# Reshaping a nanobody against a stress-response A/B barrel protein

The nanobody in this tutorial covers a mostly helical surface on a stress-response A/B barrel domain-containing protein from Actinomycetota, where exposed hydrophobic side chains lie among charged ones. All structures and binding effects described here are computed predictions, not laboratory measurements.

Target sequence: MLNHVVLMKFSDPGDAPVARDLLEGLKDRIGQIRELTVGLDTTGSALSYDLCLVTVHESADDLRGYQDHPAHLEVAGWIRPRLAARAVVDHES

Starting nanobody: QVQLVESGGGLVQAGGSLRLSCAASGRTDGIYIMGWFRRAPGKEREFVATILLLSGRTFYTDSVKGRFTISRDHAKNTVSLQMNSLRPEDTAVYYCAAFAWYYDSSGREWYDYWGQGTRVTVSA

Predicted starting complex, target first:
């Protein structure tokens, strides 16, 4: 299983809960997602990001299919101009 | 490659209503988000409303919530802004915007498209 882990920091932290709602909506719209979880940061330290997204996929092809899916592109399009920082780790488990 | 055509601007008294419309043409297959921005004299362009074309989710700046409604035609790539309870402070040039994703041989890119603007004047 391929785990796609994304950390997001927003220019306006108030956008993080909105992004969570949009991202959580993707689970039922995109068949290439085996699991999807979104967490909001609760500590707010100097090194903290605002949001953690984890998606689980059967393969790298499924991850690519998820990323190219129209529903994902719509949500990503809303998120992208609102991000201050983004980090990604993709790992097998 | 995308052209946006706004219509519906004009002069209206405070408390009145106007409906703006925007149609996208050209390479529209990658448009996922459309919206409205405005520029008052001496100010920078500010966000007014957006709509996600697949989900129908809408977002508004605080000063227009409850008064303005963005909607899409069932034929995608056309959006409207119903503006009710207009105030003199809503006086601005209103710009339609579209945000598109296109895939090409060098990768995937986001593109921002803007209309020419339509003037809305709200008299006291």

Residues are numbered sequentially along each chain, not by an antibody scheme. The nanobody's CDR1 loop rests on the target helix carrying P70, L73, E74, G77 and W78. CDR2 hydrogen-bonds to target E74 and covers V18, L22 and W78, while CDR3 reaches along the target from D68 to R80.

Each trial is made from, and compared with, the best design so far, called the working design.

## F99->Q

Is predicted binding gained or reduced with F99->Q? It is gained. The phenylalanine in CDR3 only grazes target R80, whereas glutamine hydrogen-bonds to the backbone of target G77. Glycine leaves its backbone accessible, which probably suits an amide better than a nonpolar ring. Q99 joins the working design.

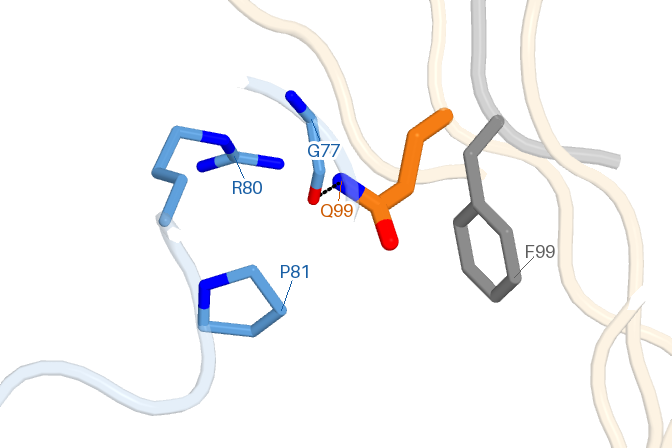
F99->Q beside target G77, R80 and P81, with the old side chain gray, the new one orange and target residues blue. These views use one predicted model apiece and draw its polar contacts as dashes; the discussion ignores those that don't recur across predictions.

## Y32->L

Would Y32->L hurt how this binder sticks to the target? No, the prediction shows no real effect. In CDR1, tyrosine lies against target P70, L73 and E74, while leucine reaches only L73. A new salt bridge from binder R57 to target D21 may offset the smaller footprint. The working design keeps Y32.

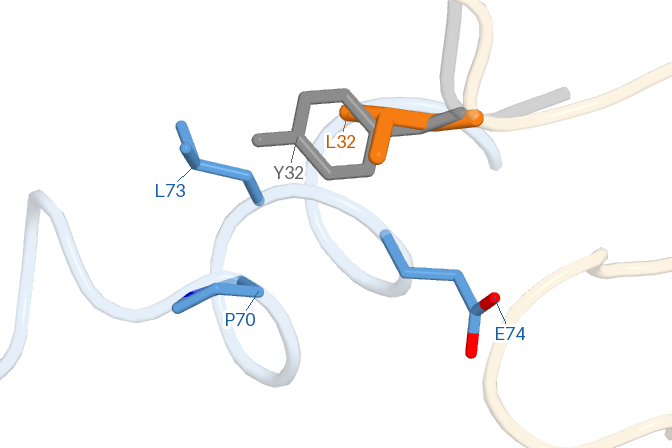
Y32->L beside target P70, L73 and E74.

## Y32->V

How does predicted affinity change with Y32->V? It holds steady. Valine keeps target L73 and E74 but gives up P70, and binder L54 picks up target A71. Position 32 seems to need neither a ring nor a hydroxyl. With nothing gained, Y32 stays.

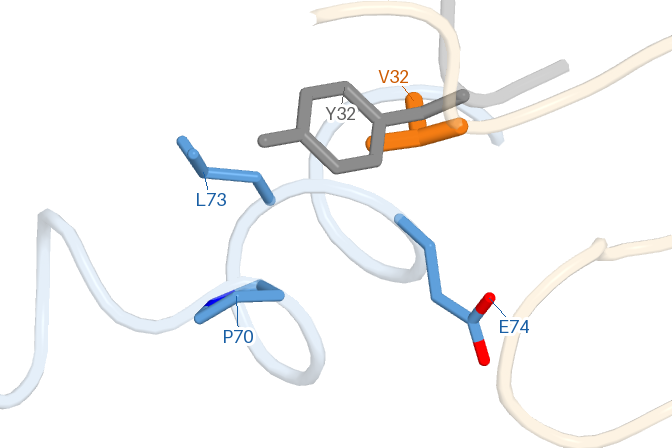
Y32->V beside target P70, L73 and E74.

## Y32->I, T50->I, Q99->Y and W110->I

Do Y32->I, T50->I, Q99->Y and W110->I together loosen the binder's hold? Yes, the predicted hold is greatly reduced, and the set is dropped.

Beforehand, binder Y32 rests on the helix, Q99 bonds to target G77, W110 covers target A76, G77 and R80, and T50 has no lasting contact. Afterwards the binder cannot be placed reliably, so there are no new contacts to read, and no single replacement can be blamed.

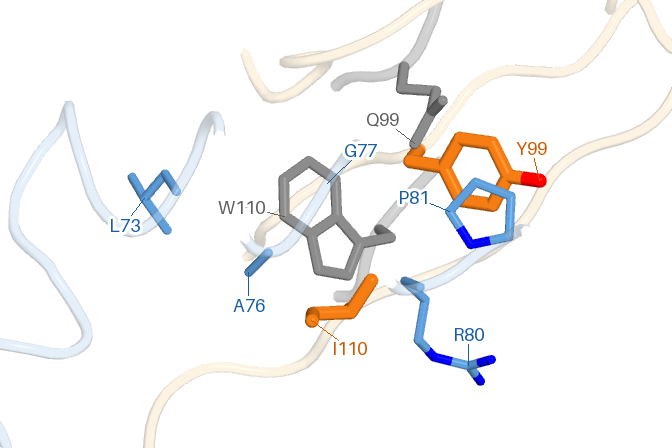
W110->I and Q99->Y with target L73, A76, G77, R80 and P81.

## F59->L

Is complex formation favoured or disfavoured by F59->L? It is predicted to be disfavoured. This CDR2 phenylalanine spans the target's hydrophobic V18, L22 and W78, and leucine misses L22. Binder Y32 also loses target P70, and binder L52 loses W78. The patch probably needs the breadth of a ring, so F59 remains.

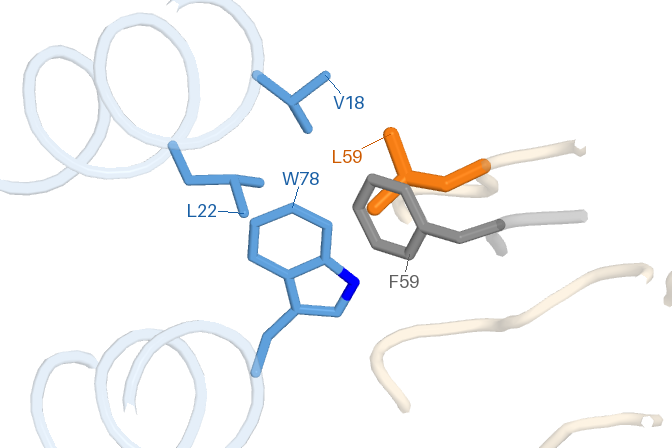
F59->L with target V18, L22 and W78.

## Y32->F, L52->F, L53->N and D112->N

Is binding gained or reduced with Y32->F, L52->F, L53->N and D112->N? Predicted binding is sharply reduced, and none is kept.

Binder position 32 trades target P70 for G77, F52 adds target L22, and L54 gains target A71. Binder N53 retains the backbone hydrogen bond to target E74, and position 112 has no stable contact before or after. These contacts do not explain the loss.

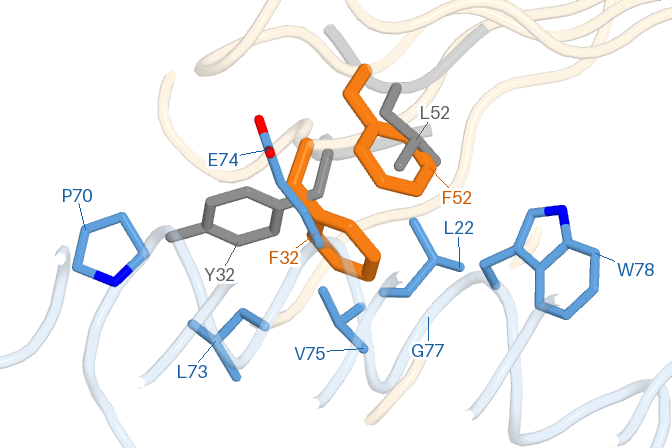
L52->F and Y32->F among target L22, P70, L73, E74, G77 and W78.

## L54->I

Would L54->I hurt binding? No, it is expected to make little difference. Both isomers sit against target P70 and E74 and hydrogen-bond to E74 through the CDR2 backbone. Moving the side chain's branch point apparently matters little here, and the working design is unchanged.

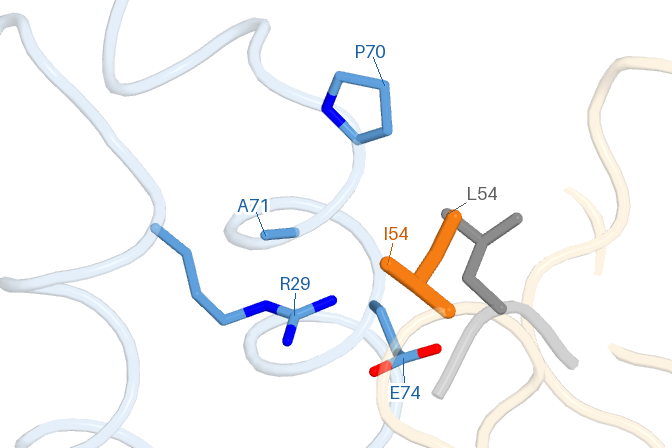
L54->I near target R29, P70, A71 and E74.

## L52->V

What happens to predicted affinity with L52->V? It falls steeply. Leucine in CDR2 nestles against target E74 and W78, and with valine no dependable binding arrangement emerges. The shorter, beta-branched side chain may be unable to fill that space. L52 is retained.

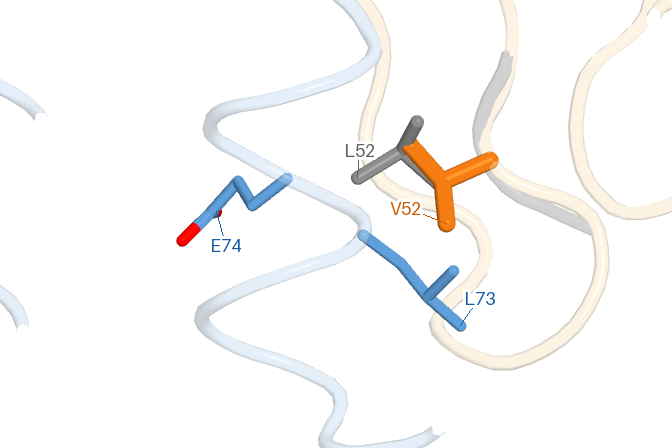
L52->V near target L73 and E74, with the old binder overlaid on the new pose.

## S55->K

Does S55->K reduce how well the binder holds on? Yes, the modelled hold is far weaker. This CDR2 serine hydrogen-bonds to target E74 through its backbone and its hydroxyl. Lysine loses those bonds and lies against target R29, positive charge beside positive charge. Lost bonding and repulsion plausibly both contribute, and S55 stays.

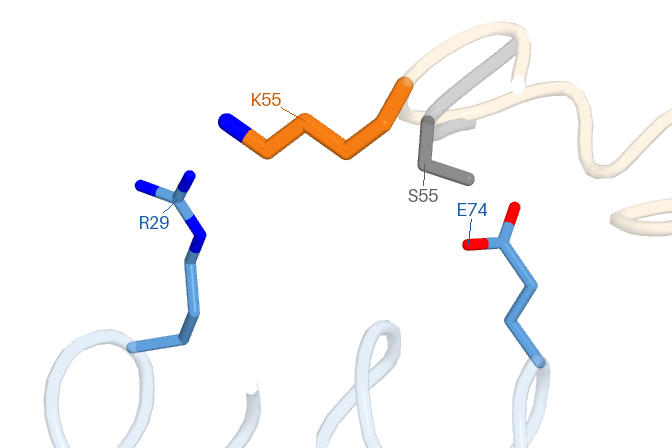
S55->K with target R29 and E74.

## L52->Y, L54->K, R108->K and W110->F

Do L52->Y, L54->K, R108->K and W110->F favour or disfavour the complex? They are predicted to disfavour it strongly, and are discarded.

In the working design, L52 and L54 flank target E74, W110 lies over target G77, and R108 just brushes target D68. The variant has no trustworthy placement. The earlier sensitivity of position 52 makes it a suspect, but this trial cannot separate the replacements.

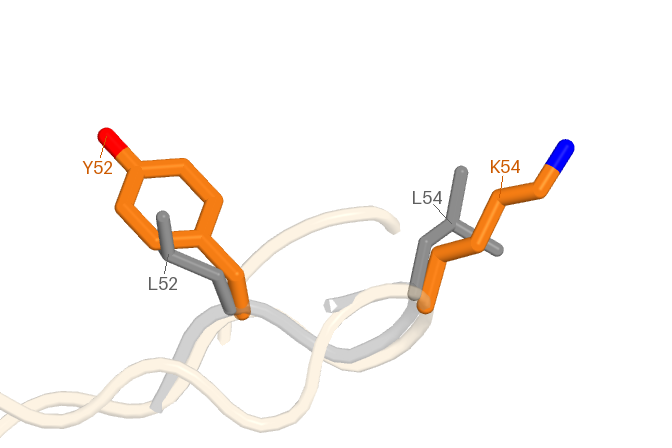
L52->Y and L54->K, with the old binder overlaid on the new pose.

## W101->Y

Is predicted binding gained or reduced with W101->Y? It is gained. Tryptophan and tyrosine at this CDR3 position both lean on target L73, so the contacts leave the gain unexplained, although the smaller ring may fit more easily. Y101 enters the working design.

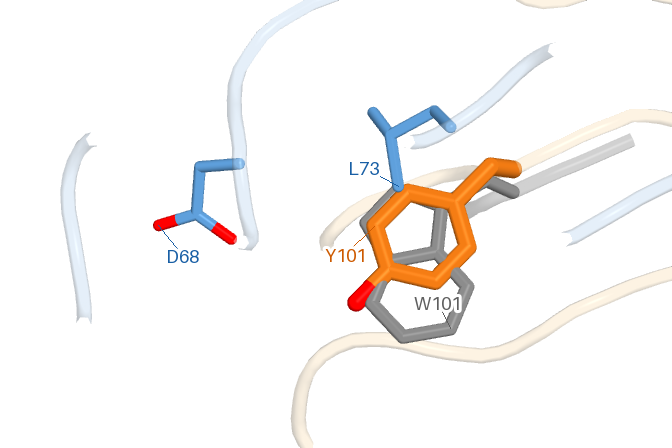
W101->Y near target D68 and L73.

## E109->S

Would E109->S hurt how the binder sticks? No, the computed effect is negligible. Neither side chain at this CDR3 position keeps contact with the target, which is probably why removing the charge matters so little. E109 stays.

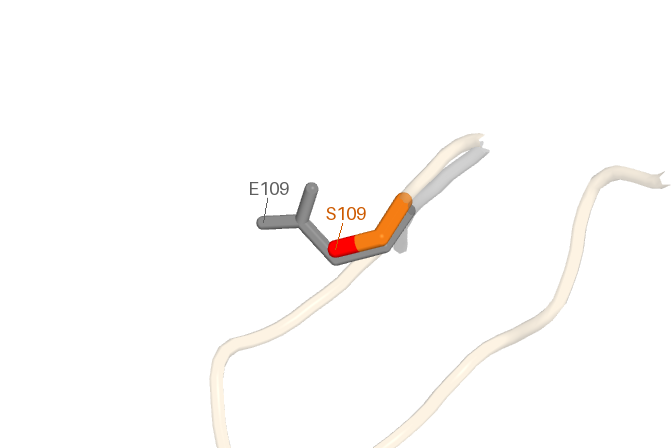
E109->S, with no target residue near enough to draw.

## Y32->F

How does predicted affinity respond to Y32->F alone? It stays about level. Tyrosine at this stage touches target P70 and L73. Phenylalanine adds E74, while binder L53 loses its backbone hydrogen bond to that residue. The hydroxyl again looks dispensable, but the replacement is not carried forward.

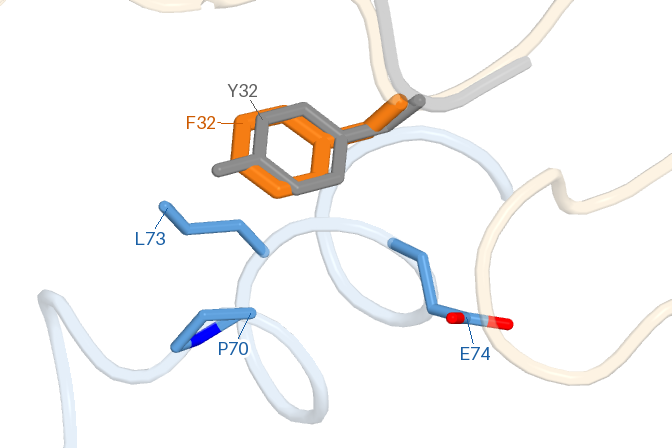
Y32->F beside target P70, L73 and E74.

## I33->V, L54->F, Y103->H and Y111->Q

Do I33->V, L54->F, Y103->H and Y111->Q weaken the binder's hold? No, the predicted hold becomes firmer, and all four join the working design.

Binder F54 keeps leucine's contacts, including the backbone bond to target E74, and extends to target R29, H69 and A71. In CDR1, V33 stays on target G77 and exchanges W78 for E74. In CDR3, H103 comes just within reach of target D68, Q111 gives up a faint touch on target R80, and R108 now sits near the like charge of target R64.

The wider coverage by F54 is a plausible source of the gain, but no trial tests it alone.

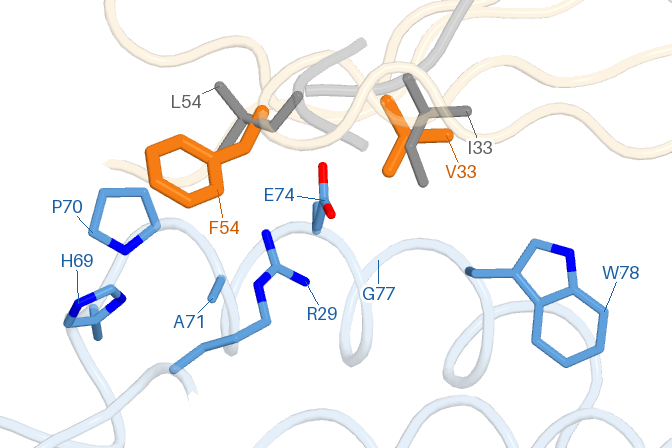
L54->F and I33->V among target R29, H69, P70, A71, E74, G77 and W78.

## L52->Y, S55->G, R108->Y and D112->E

Is complex formation favoured or disfavoured by L52->Y, S55->G, R108->Y and D112->E? It is heavily disfavoured in the prediction, and the working design stands.

All four original residues engage the target: L52 against E74 and W78, S55 bonded to E74, R108 beside R64 and salt-bridged to D68, and D112 salt-bridged to R80. Disturbing both loops at once may be too much, but the variant's position is too uncertain to show which contacts fail.

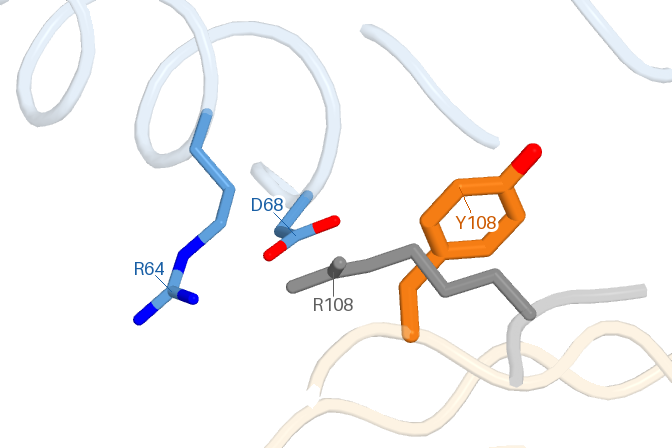
R108->Y with target R64 and D68.

## Q99->W

Is predicted binding gained or reduced with Q99->W? It is reduced. Glutamine now fits against target G77 and P81 as well as bonding to the G77 backbone, whereas tryptophan merely skims R80 and P81. Like the original phenylalanine, it suggests that a bulky ring cannot stand in for a well-placed amide. Q99 stays.

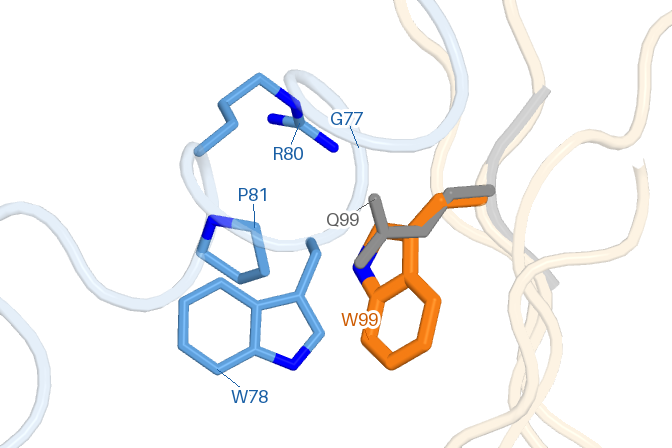
Q99->W beside target G77, W78, R80 and P81.

## S55->Y

Would S55->Y hurt binding? No, little effect is predicted. Tyrosine loses the side-chain hydrogen bond to target E74 but keeps the backbone one, and settles against target R29, A71 and E74 as binder F54 leaves R29. The new packing may repay the lost bond, which suggests that size alone was not lysine's problem. The working design keeps S55.

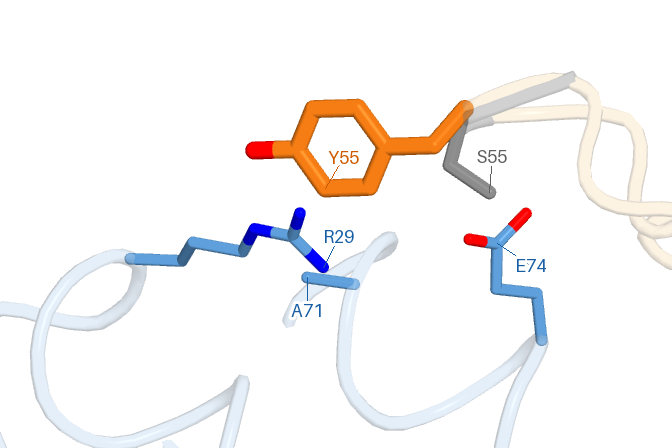
S55->Y with target R29, A71 and E74.

## W110->L

How does predicted affinity change with W110->L? It falls a long way. This CDR3 tryptophan stretches across target L73, A76, G77 and R80, while leucine reaches only R80, and binder D112 loses its salt bridge to R80.

Binder Y101 gains a hydrogen bond to the target's G77 backbone, and binder R108 escapes the charge of target R64, but these do not make up the loss. Alanine and glycine leave a shallow hollow on the helix that probably takes a broad ring to cover. W110 is kept.

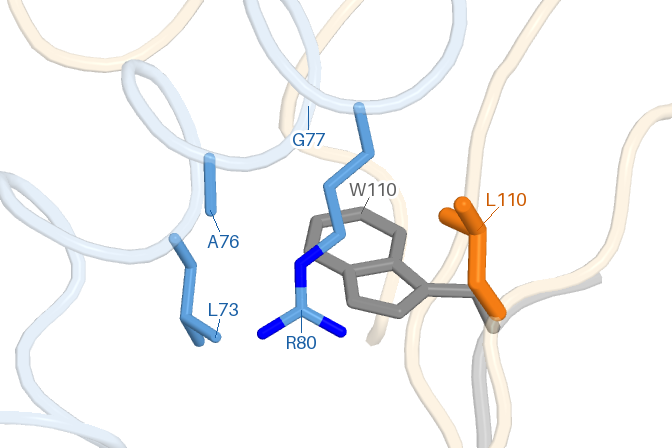
W110->L with target L73, A76, G77 and R80.

## The final design and what the target wants

The best design carries I33->V, L54->F, F99->Q, W101->Y, Y103->H and Y111->Q. It is predicted to bind far better than the starting nanobody, with a confidently modelled interface.

Final nanobody: QVQLVESGGGLVQAGGSLRLSCAASGRTDGIYVMGWFRRAPGKEREFVATILLFSGRTFYTDSVKGRFTISRDHAKNTVSLQMNSLRPEDTAVYYCAAQAYYHDSSGREWQDYWGQGTRVTVSA

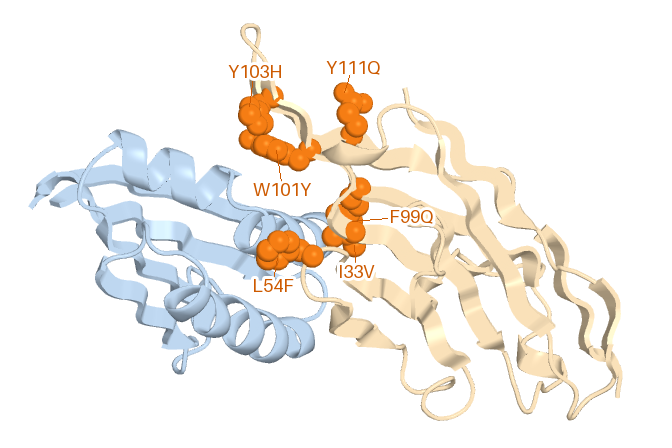
The final complex, with the target pale blue, the binder pale orange and side chains that differ from the start as orange spheres.

The predictions favour a binder that covers the target helix from P70 to P81 and offers E74 hydrogen bonds from the CDR2 backbone. On the binder, they favour leucine at 52 against target E74 and W78, an aromatic ring at 59 across target V18, L22 and W78, and tryptophan at 110 over target A76 and G77. Position 99 does best with a slim hydrogen-bond donor for the target's G77 backbone, and 101 does better with tyrosine than with tryptophan. Phenylalanine at 54 looks useful, though it is tested only in a group. The salt bridges from binder R108 and D112 are likewise never tested by a single replacement.

Binder position 32 accepts several hydrophobic side chains, 55 accepts serine or tyrosine, and 109 can lose its charge. The predictions argue against shrinking 52, 59 or 110, placing a bulky aromatic at 99, or putting a positive charge at 55 beside target R29.